The target is a DUF6894 family protein from an unclassified Bradyrhizobium, or possibly one domain of it.

Target sequence: MARYFFHSKNGKVTLDEEGLELADIDAVREEAYFFGRETVWATPVSEFWAGESQSVWVTDGPNATGETILRLELSATSSP

Starting nanobody (VHH), numbered sequentially along the chain: EVQLVESGGGLVQAGGSLRLSCVASGISVRDSALAWYRQPPGNERDWVATIVDDIIKYADSVKGRFTVSRDNAKNTLYLQMNSLEPEDTATYYCWDQFNMIWGQGTLVTVSS

All structures and binding outcomes here are computed predictions, untested by experiment.

Trial 1 is Phe98Gly, in the binder's CDR3, where the phenyl ring rests against the target's Lys9, Ser55, Trp57 and Arg71. With Phe98Gly, the binder is predicted to hold the target far less firmly, and the starting design remains the incumbent, the best so far. No reliable binding arrangement emerges. Glycine has no side chain, so the likely cost is a ring that covered a tryptophan and the hydrocarbon stems of two basic residues.

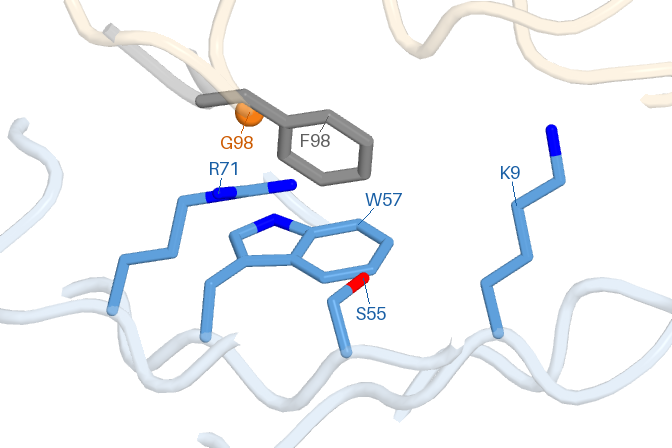
Phe98Gly beside target Lys9, Ser55, Trp57 and Arg71, with the old side chain gray, the new one orange and target residues blue. These views use one predicted model apiece and draw its polar contacts as dashes; some don't hold up in repeat predictions, and the text doesn't count them.

Trial 2 is Asp31Tyr + Met100Leu. Asp31, in CDR1, grazes the target's Lys9, while Met100, in CDR3, lies against its Thr68. The variant is expected to lose affinity and is dropped. The backbone of Tyr31 hydrogen bonds to target Lys9 and the residue leans on Glu52. Leu100 keeps the Thr68 contact, and binder Ile55 reaches target Leu15. However, Phe98 slips off Lys9 and Ser55, which may outweigh these gains.

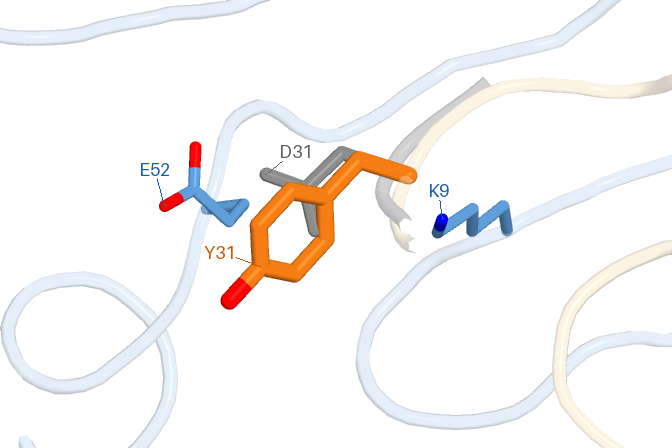
Asp31Tyr with target Lys9 and Glu52.

Trial 3, Asp31Gly + Phe98Leu, changes the residue brushing target Lys9 and the ring lying on target Trp57 and its neighbours. In silico, the pair should lower affinity, so the incumbent stays. The binder's placement becomes uncertain. Leucine is hydrophobic but lacks a flat aromatic face, a plausible weakness here, although glycine could also loosen CDR1.

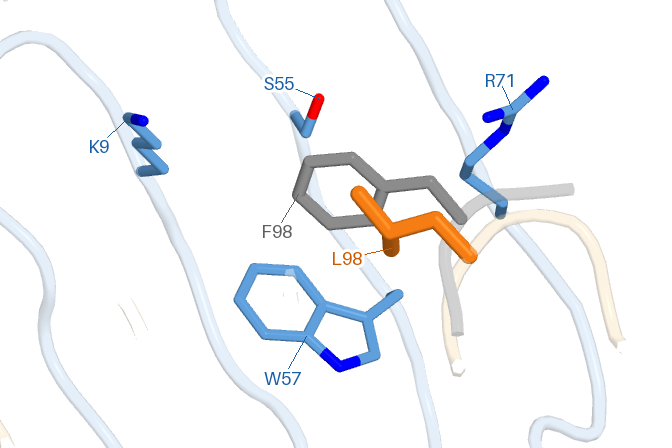
Phe98Leu with target Lys9, Ser55, Trp57 and Arg71.

Trial 4 is Ile55Asn, at a CDR2 position touching the target's Val13. With this replacement, the binder is modelled to hold the target about as firmly, and the incumbent is retained. Asn55 meets both Val13 and Leu15, and binder Asp53 settles against target Lys9, already its salt bridge partner. Since a polar residue serves as well, the position probably depends little on hydrophobic burial.

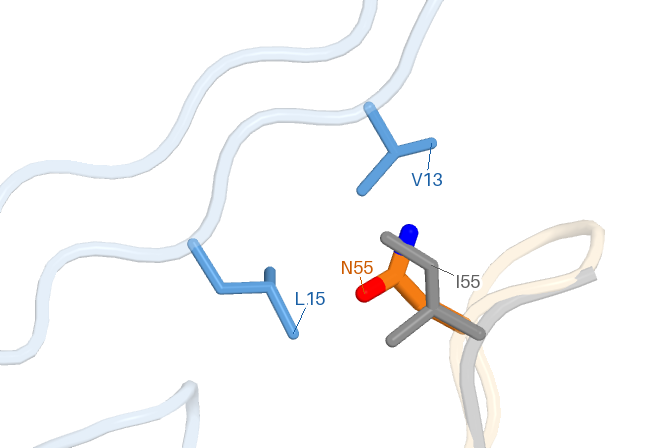
Ile55Asn with target Val13 and Leu15.

Trial 5 is Phe98Gln + Met100Thr. In the incumbent, these CDR3 residues cover the target's Trp57 patch and Thr68, respectively. The variant is predicted to lose much of its affinity and is set aside. It cannot be placed on the target with confidence. Two nonpolar side chains become polar together, probably stripping the loop of surface that is favorable to bury.

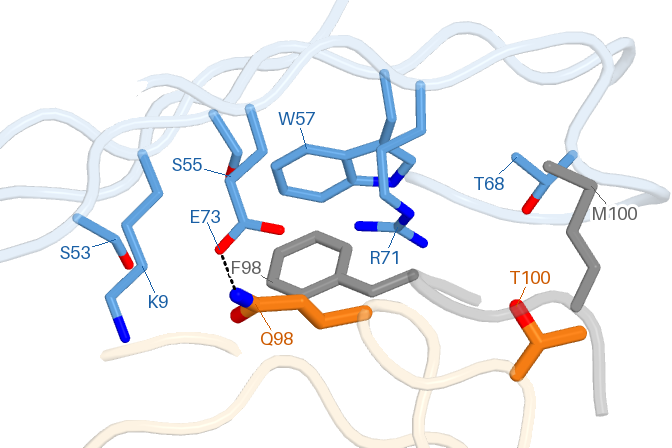
Phe98Gln + Met100Thr near target Lys9, Ser55, Trp57, Thr68 and Arg71.

Trial 6 is Asp31Thr + Thr50Asn. Asp31 has only its glancing contact with target Lys9, and Thr50, in CDR2, just reaches target Ala64. In silico, the pair should raise affinity, and this design becomes the incumbent. Asn50 hydrogen bonds to the target backbone at Asn63 and Ala64, while binder Gln97 gives up its own bond to Ala64. Thr31 skims target Lys9 and Glu52, and binder Arg30 gains a salt bridge to Glu52. The longer amide at 50 may suit the exposed backbone of the target loop, and removing a negative charge at 31 may ease the approach to Glu52. Either could explain the gain.

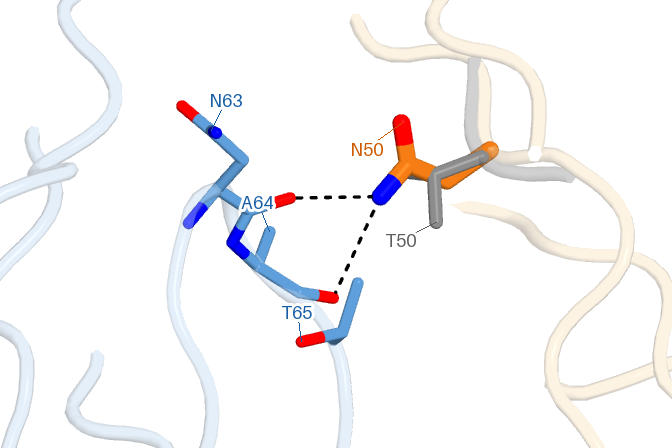
Thr50Asn with target Asn63, Ala64 and Thr65.

Trial 7 is Gln97His, in CDR3. The glutamine hydrogen bonds to target Trp57, and its backbone bonds to target Thr68. With Gln97His, the binder is expected to grip the target much more weakly, leaving the incumbent in place. His97 keeps the backbone bond and adds bonds to Thr68 and the backbone of Ala64, but loses Trp57. A stiff ring may be unable to reach the tryptophan as a flexible chain does, and the new hydrogen bonds apparently do not compensate.

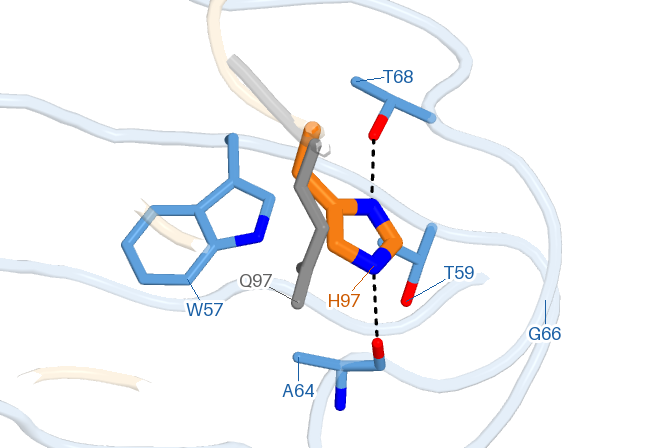
Gln97His with target Trp57, Ala64, Gly66 and Thr68.

Trial 8, Ile55Val + Gln97Met, alters the binder's contact with target Val13 and its hydrogen bond partner for target Trp57. The variant is predicted to gain affinity and takes over as incumbent. Met97 lies against Trp57 and Ala64 and preserves the backbone bond to Thr68. Val55 touches target Val13 and Leu15, while binder Ala33 eases away from Trp57. Methionine is flexible like glutamine but nonpolar, which plausibly suits the space between an indole ring and a methyl group, though its effect cannot be separated from that of Val55.

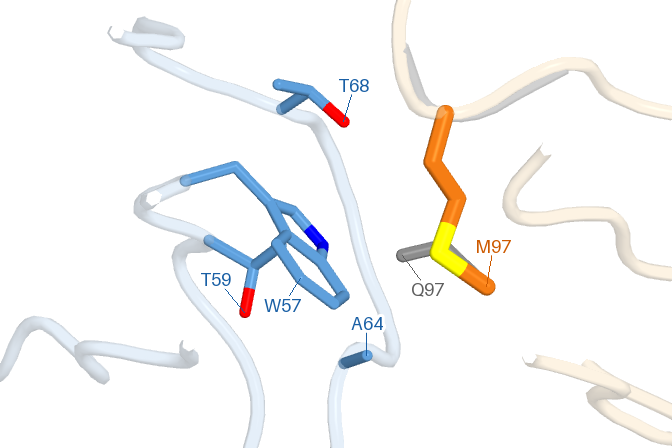
Gln97Met with target Trp57, Thr59, Ala64 and Thr68.

Trial 9 is Val52Phe + Phe98Leu. Val52, in CDR2, sits against the target's Val13 and Trp57, and Phe98 shares that tryptophan. In silico, the pair should lower affinity sharply, and it is discarded. No dependable complex is found. A ring at 52 may crowd a space fitted to valine, and it evidently does not make up for the ring removed at 98.

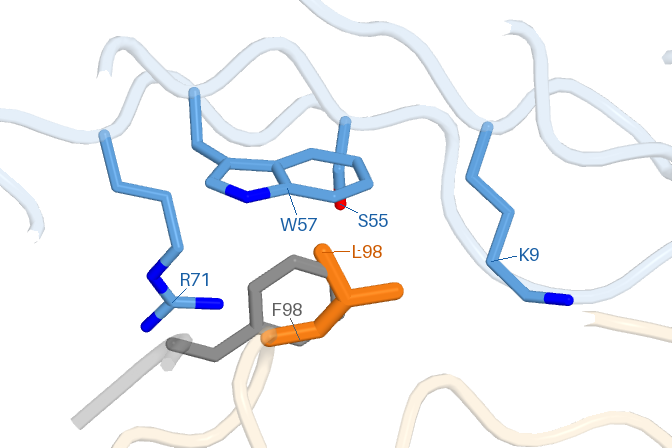
Phe98Leu with target Lys9, Ser55, Trp57 and Arg71.

Trial 10 is Lys57Leu + Phe98Ser. The binder's Lys57, in CDR2, now lies along target Leu15, and Phe98 holds its usual patch around target Trp57. With both replacements, the modelled hold on the target is far weaker, so neither is carried forward. The binding position is unresolved. Small, polar serine is the likelier cause, since removing the ring was enough to do this in trial 1.

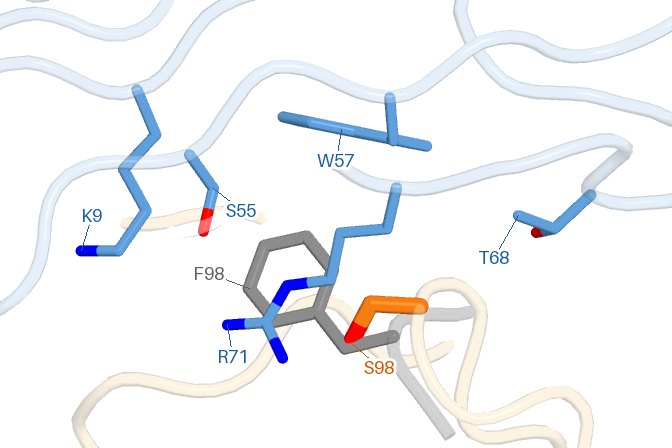
Phe98Ser, laid onto the earlier design's pose, with target Lys9, Ser55, Trp57 and Arg71.

Trial 11 is Asn50Gly, at the CDR2 residue that hydrogen bonds to the backbone of target Asn63. The variant is expected to suffer a large loss of affinity, and the incumbent stands. The prediction no longer settles on a trustworthy arrangement. This single change shows that position 50 matters, probably because the amide fastens the target loop, though glycine may also destabilize the binder locally.

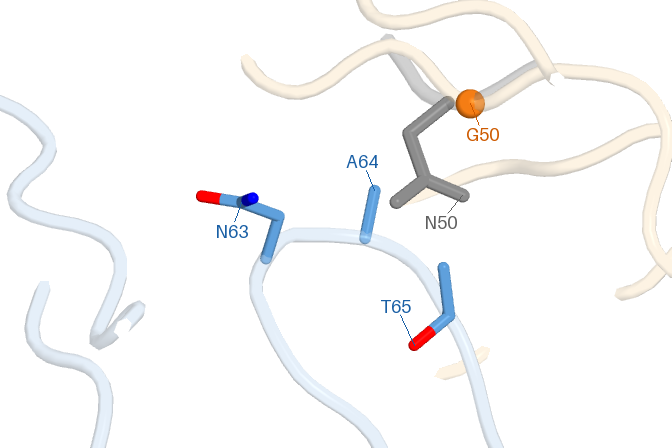
Asn50Gly with target Asn63, Ala64 and Thr65.

Trial 12 is Ala33Ile + Phe98Tyr. Ala33, in CDR1, lies at the fringe of target Trp57, while Phe98 contacts it along with Lys9, Ser55 and Arg71. In silico, the pair should cut affinity severely, and it is not kept. There are no reliable contacts to inspect. Isoleucine may be too bulky beside the tryptophan, or the tyrosine hydroxyl may lack room or a partner.

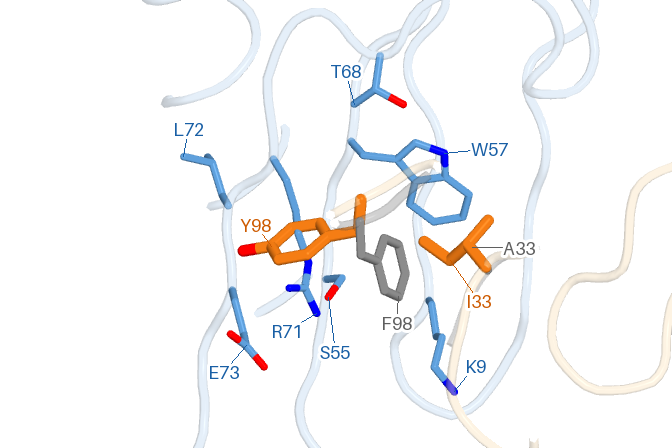
Phe98Tyr + Ala33Ile, laid onto the earlier design's pose, near target Lys9, Ser55, Trp57 and Arg71.

Trial 13, Ala33Lys + Phe98Tyr, changes the same two neighbours of target Trp57. With this pair, the binder is predicted to hold the target far more loosely, and the incumbent is unchanged. Its placement is again doubtful. Lysine would bring positive charge toward a surface already bearing Lys9 and Arg71. Both this trial and the previous one enlarge position 33, so neither tells us whether tyrosine alone is tolerated.

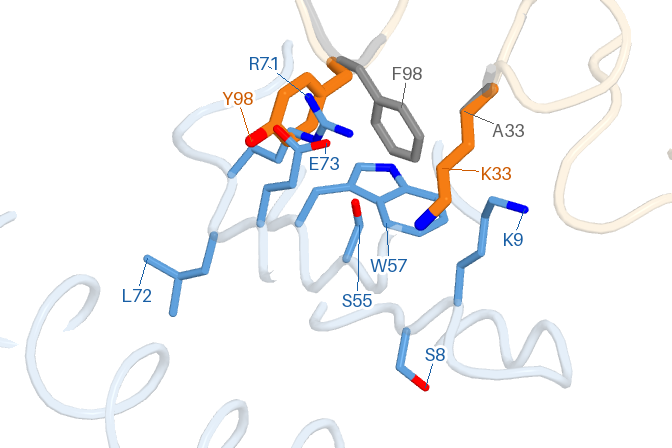
Phe98Tyr + Ala33Lys, laid onto the earlier design's pose, near target Lys9, Ser55, Trp57 and Arg71.

Trial 14 is Lys57Leu alone, at the CDR2 residue resting on target Leu15. The variant is expected to gain affinity and becomes the new incumbent. Leu57 lies against target Asn63, and binder Val55 lets go of Leu15. The contacts alone do not explain the gain, but leucine may be cheaper to bury than a long, charged chain. The result also points to Phe98Ser as the trouble in trial 10: a useful replacement can be hidden by its companion.

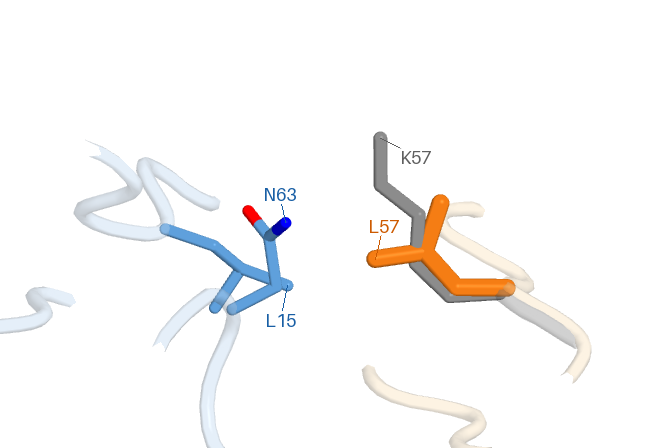
Lys57Leu with target Leu15 and Asn63.

Trial 15 is Asn50Thr + Met97Glu. Asn50 bonds to the backbone of target Asn63, and Met97 rests on target Trp57 and Ala64. In silico, the pair should reduce affinity greatly, so the incumbent stays. Thr50 only brushes Ala64. Glu97 hydrogen bonds to Trp57 and keeps both the Ala64 contact and the backbone bond to Thr68. The lost bond at 50 and the cost of pulling a carboxylate out of water may both contribute.

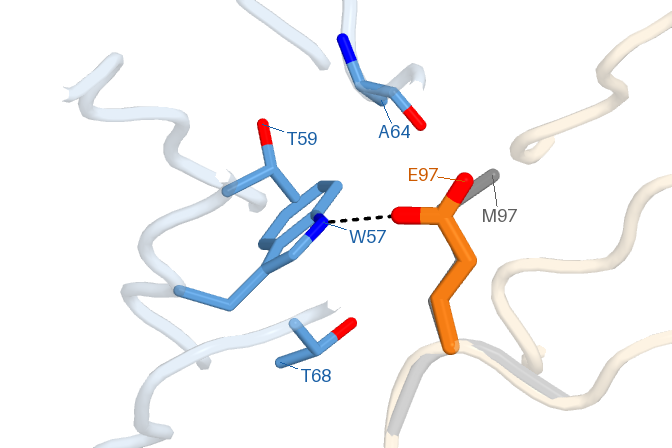
Met97Glu with target Trp57, Thr59, Ala64 and Thr68.

Trial 16 is Arg30Lys + Leu57Lys. Arg30, in CDR1, forms the salt bridge to target Glu52, and Leu57 touches target Asn63. With these replacements, the binder is modelled to hold the target less firmly, and they are dropped. Lys30 makes no lasting contact. Lys57 only skims target Leu15, Glu17 and Asn63, although binder Val55 regains Leu15. Undoing trial 14 may be explanation enough, but notice that keeping a positive charge at 30 does not keep the salt bridge.

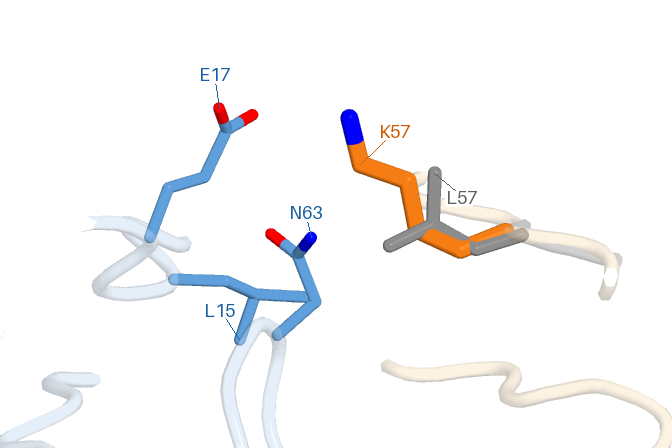
Leu57Lys with target Leu15, Glu17 and Asn63.

Trial 17 is Arg30Lys + Trp95Ile. Arg30 pairs with target Glu52, while Trp95, at the base of CDR3, lightly touches target Gly66 and Thr68. The variant is predicted to lose a great deal of affinity and is set aside. Neither new residue stays in contact with the target, and binder Met97 comes away from target Trp57. The drop exceeds that of trial 16, which shares Lys30, suggesting that Trp95 helps hold CDR3 in position.

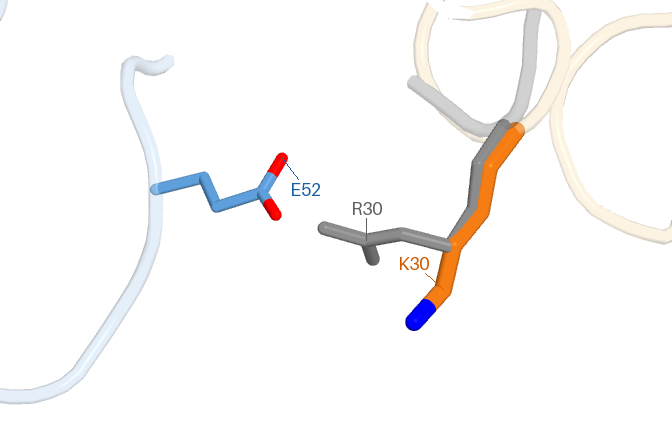
Arg30Lys with target Glu52.

Trial 18, Arg30Asn + Asn50Ser, changes the binder's partners for target Glu52 and the backbone of target Asn63. In silico, the pair should lower affinity steeply, and the incumbent remains. Both new side chains lack a persistent contact. Asparagine has neither arginine's charge nor its reach, and serine is probably too short to meet the target loop.

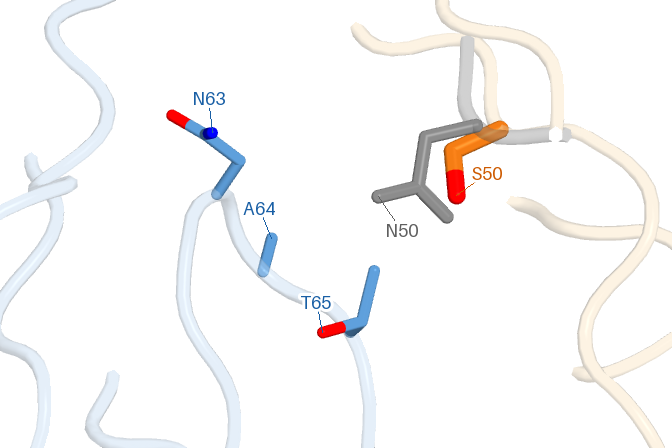
Asn50Ser with target Asn63, Ala64 and Thr65.

Trial 19 is Val55Pro + Phe98Thr. Val55 touches target Val13, and Phe98 covers target Lys9, Ser55, Trp57 and Arg71. With this pair, the binder is expected to hold the target far less firmly, and the incumbent is kept. No credible binding arrangement results. Proline may distort CDR2, but the missing ring could account for the loss by itself.

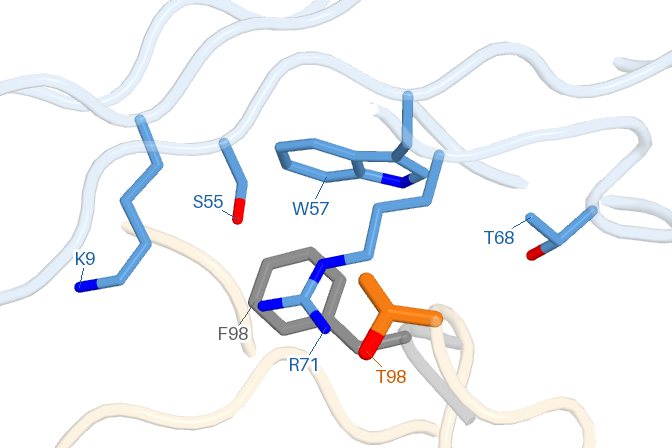
Phe98Thr, laid onto the earlier design's pose, with target Lys9, Ser55, Trp57 and Arg71.

The best design overall is that of trial 14, carrying Asp31Thr + Thr50Asn + Ile55Val + Lys57Leu + Gln97Met. It is predicted to bind far better than the starting nanobody, and its interface is modelled with confidence.

Final sequence: EVQLVESGGGLVQAGGSLRLSCVASGISVRTSALAWYRQPPGNERDWVANIVDDVILYADSVKGRFTVSRDNAKNTLYLQMNSLEPEDTATYYCWDMFNMIWGQGTLVTVSS

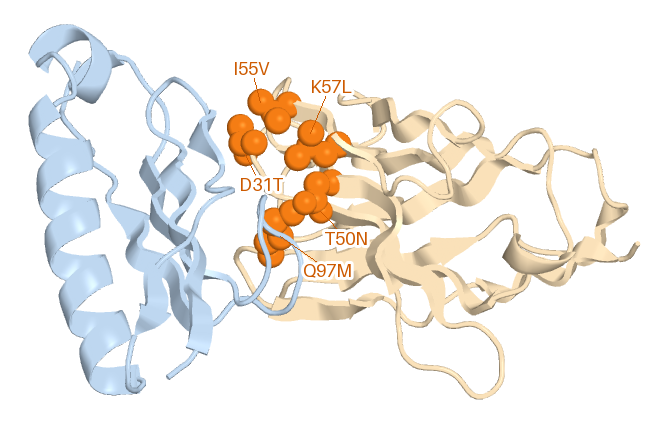
The whole final complex, with the target pale blue, the binder pale orange and the side chains that differ from the start as orange spheres.

What this target wants, as far as the predictions show, is nonpolar cover around its Trp57. They favor phenylalanine at binder position 98, flexible methionine at 97 and compact valine at 52. Every variant lacking Phe98 fares worse, though only glycine is tried alone. Nearby, binder Met100 lies on target Thr68 and Leu70, and Trp95 appears to support the loop.

Around this core, the predictions favor polar groups with the right reach: binder Asn50 for the backbone of target Asn63, Arg30 for target Glu52, and Asp53 for target Lys9. Leucine is preferred to lysine at binder position 57, while position 55 accepts isoleucine, asparagine or valine. Two framework contacts, never varied, complete the interface: binder Tyr37 bonds to the backbone of target Gly66, and Trp47 rests on target Thr65.

The predictions argue most directly against removing the ring at 98, removing the amide at 50 and placing histidine at 97. On the weaker evidence of paired replacements, they also discourage bulk at 33 or 52, a negative charge at 97, and the loss of Arg30 or Trp95.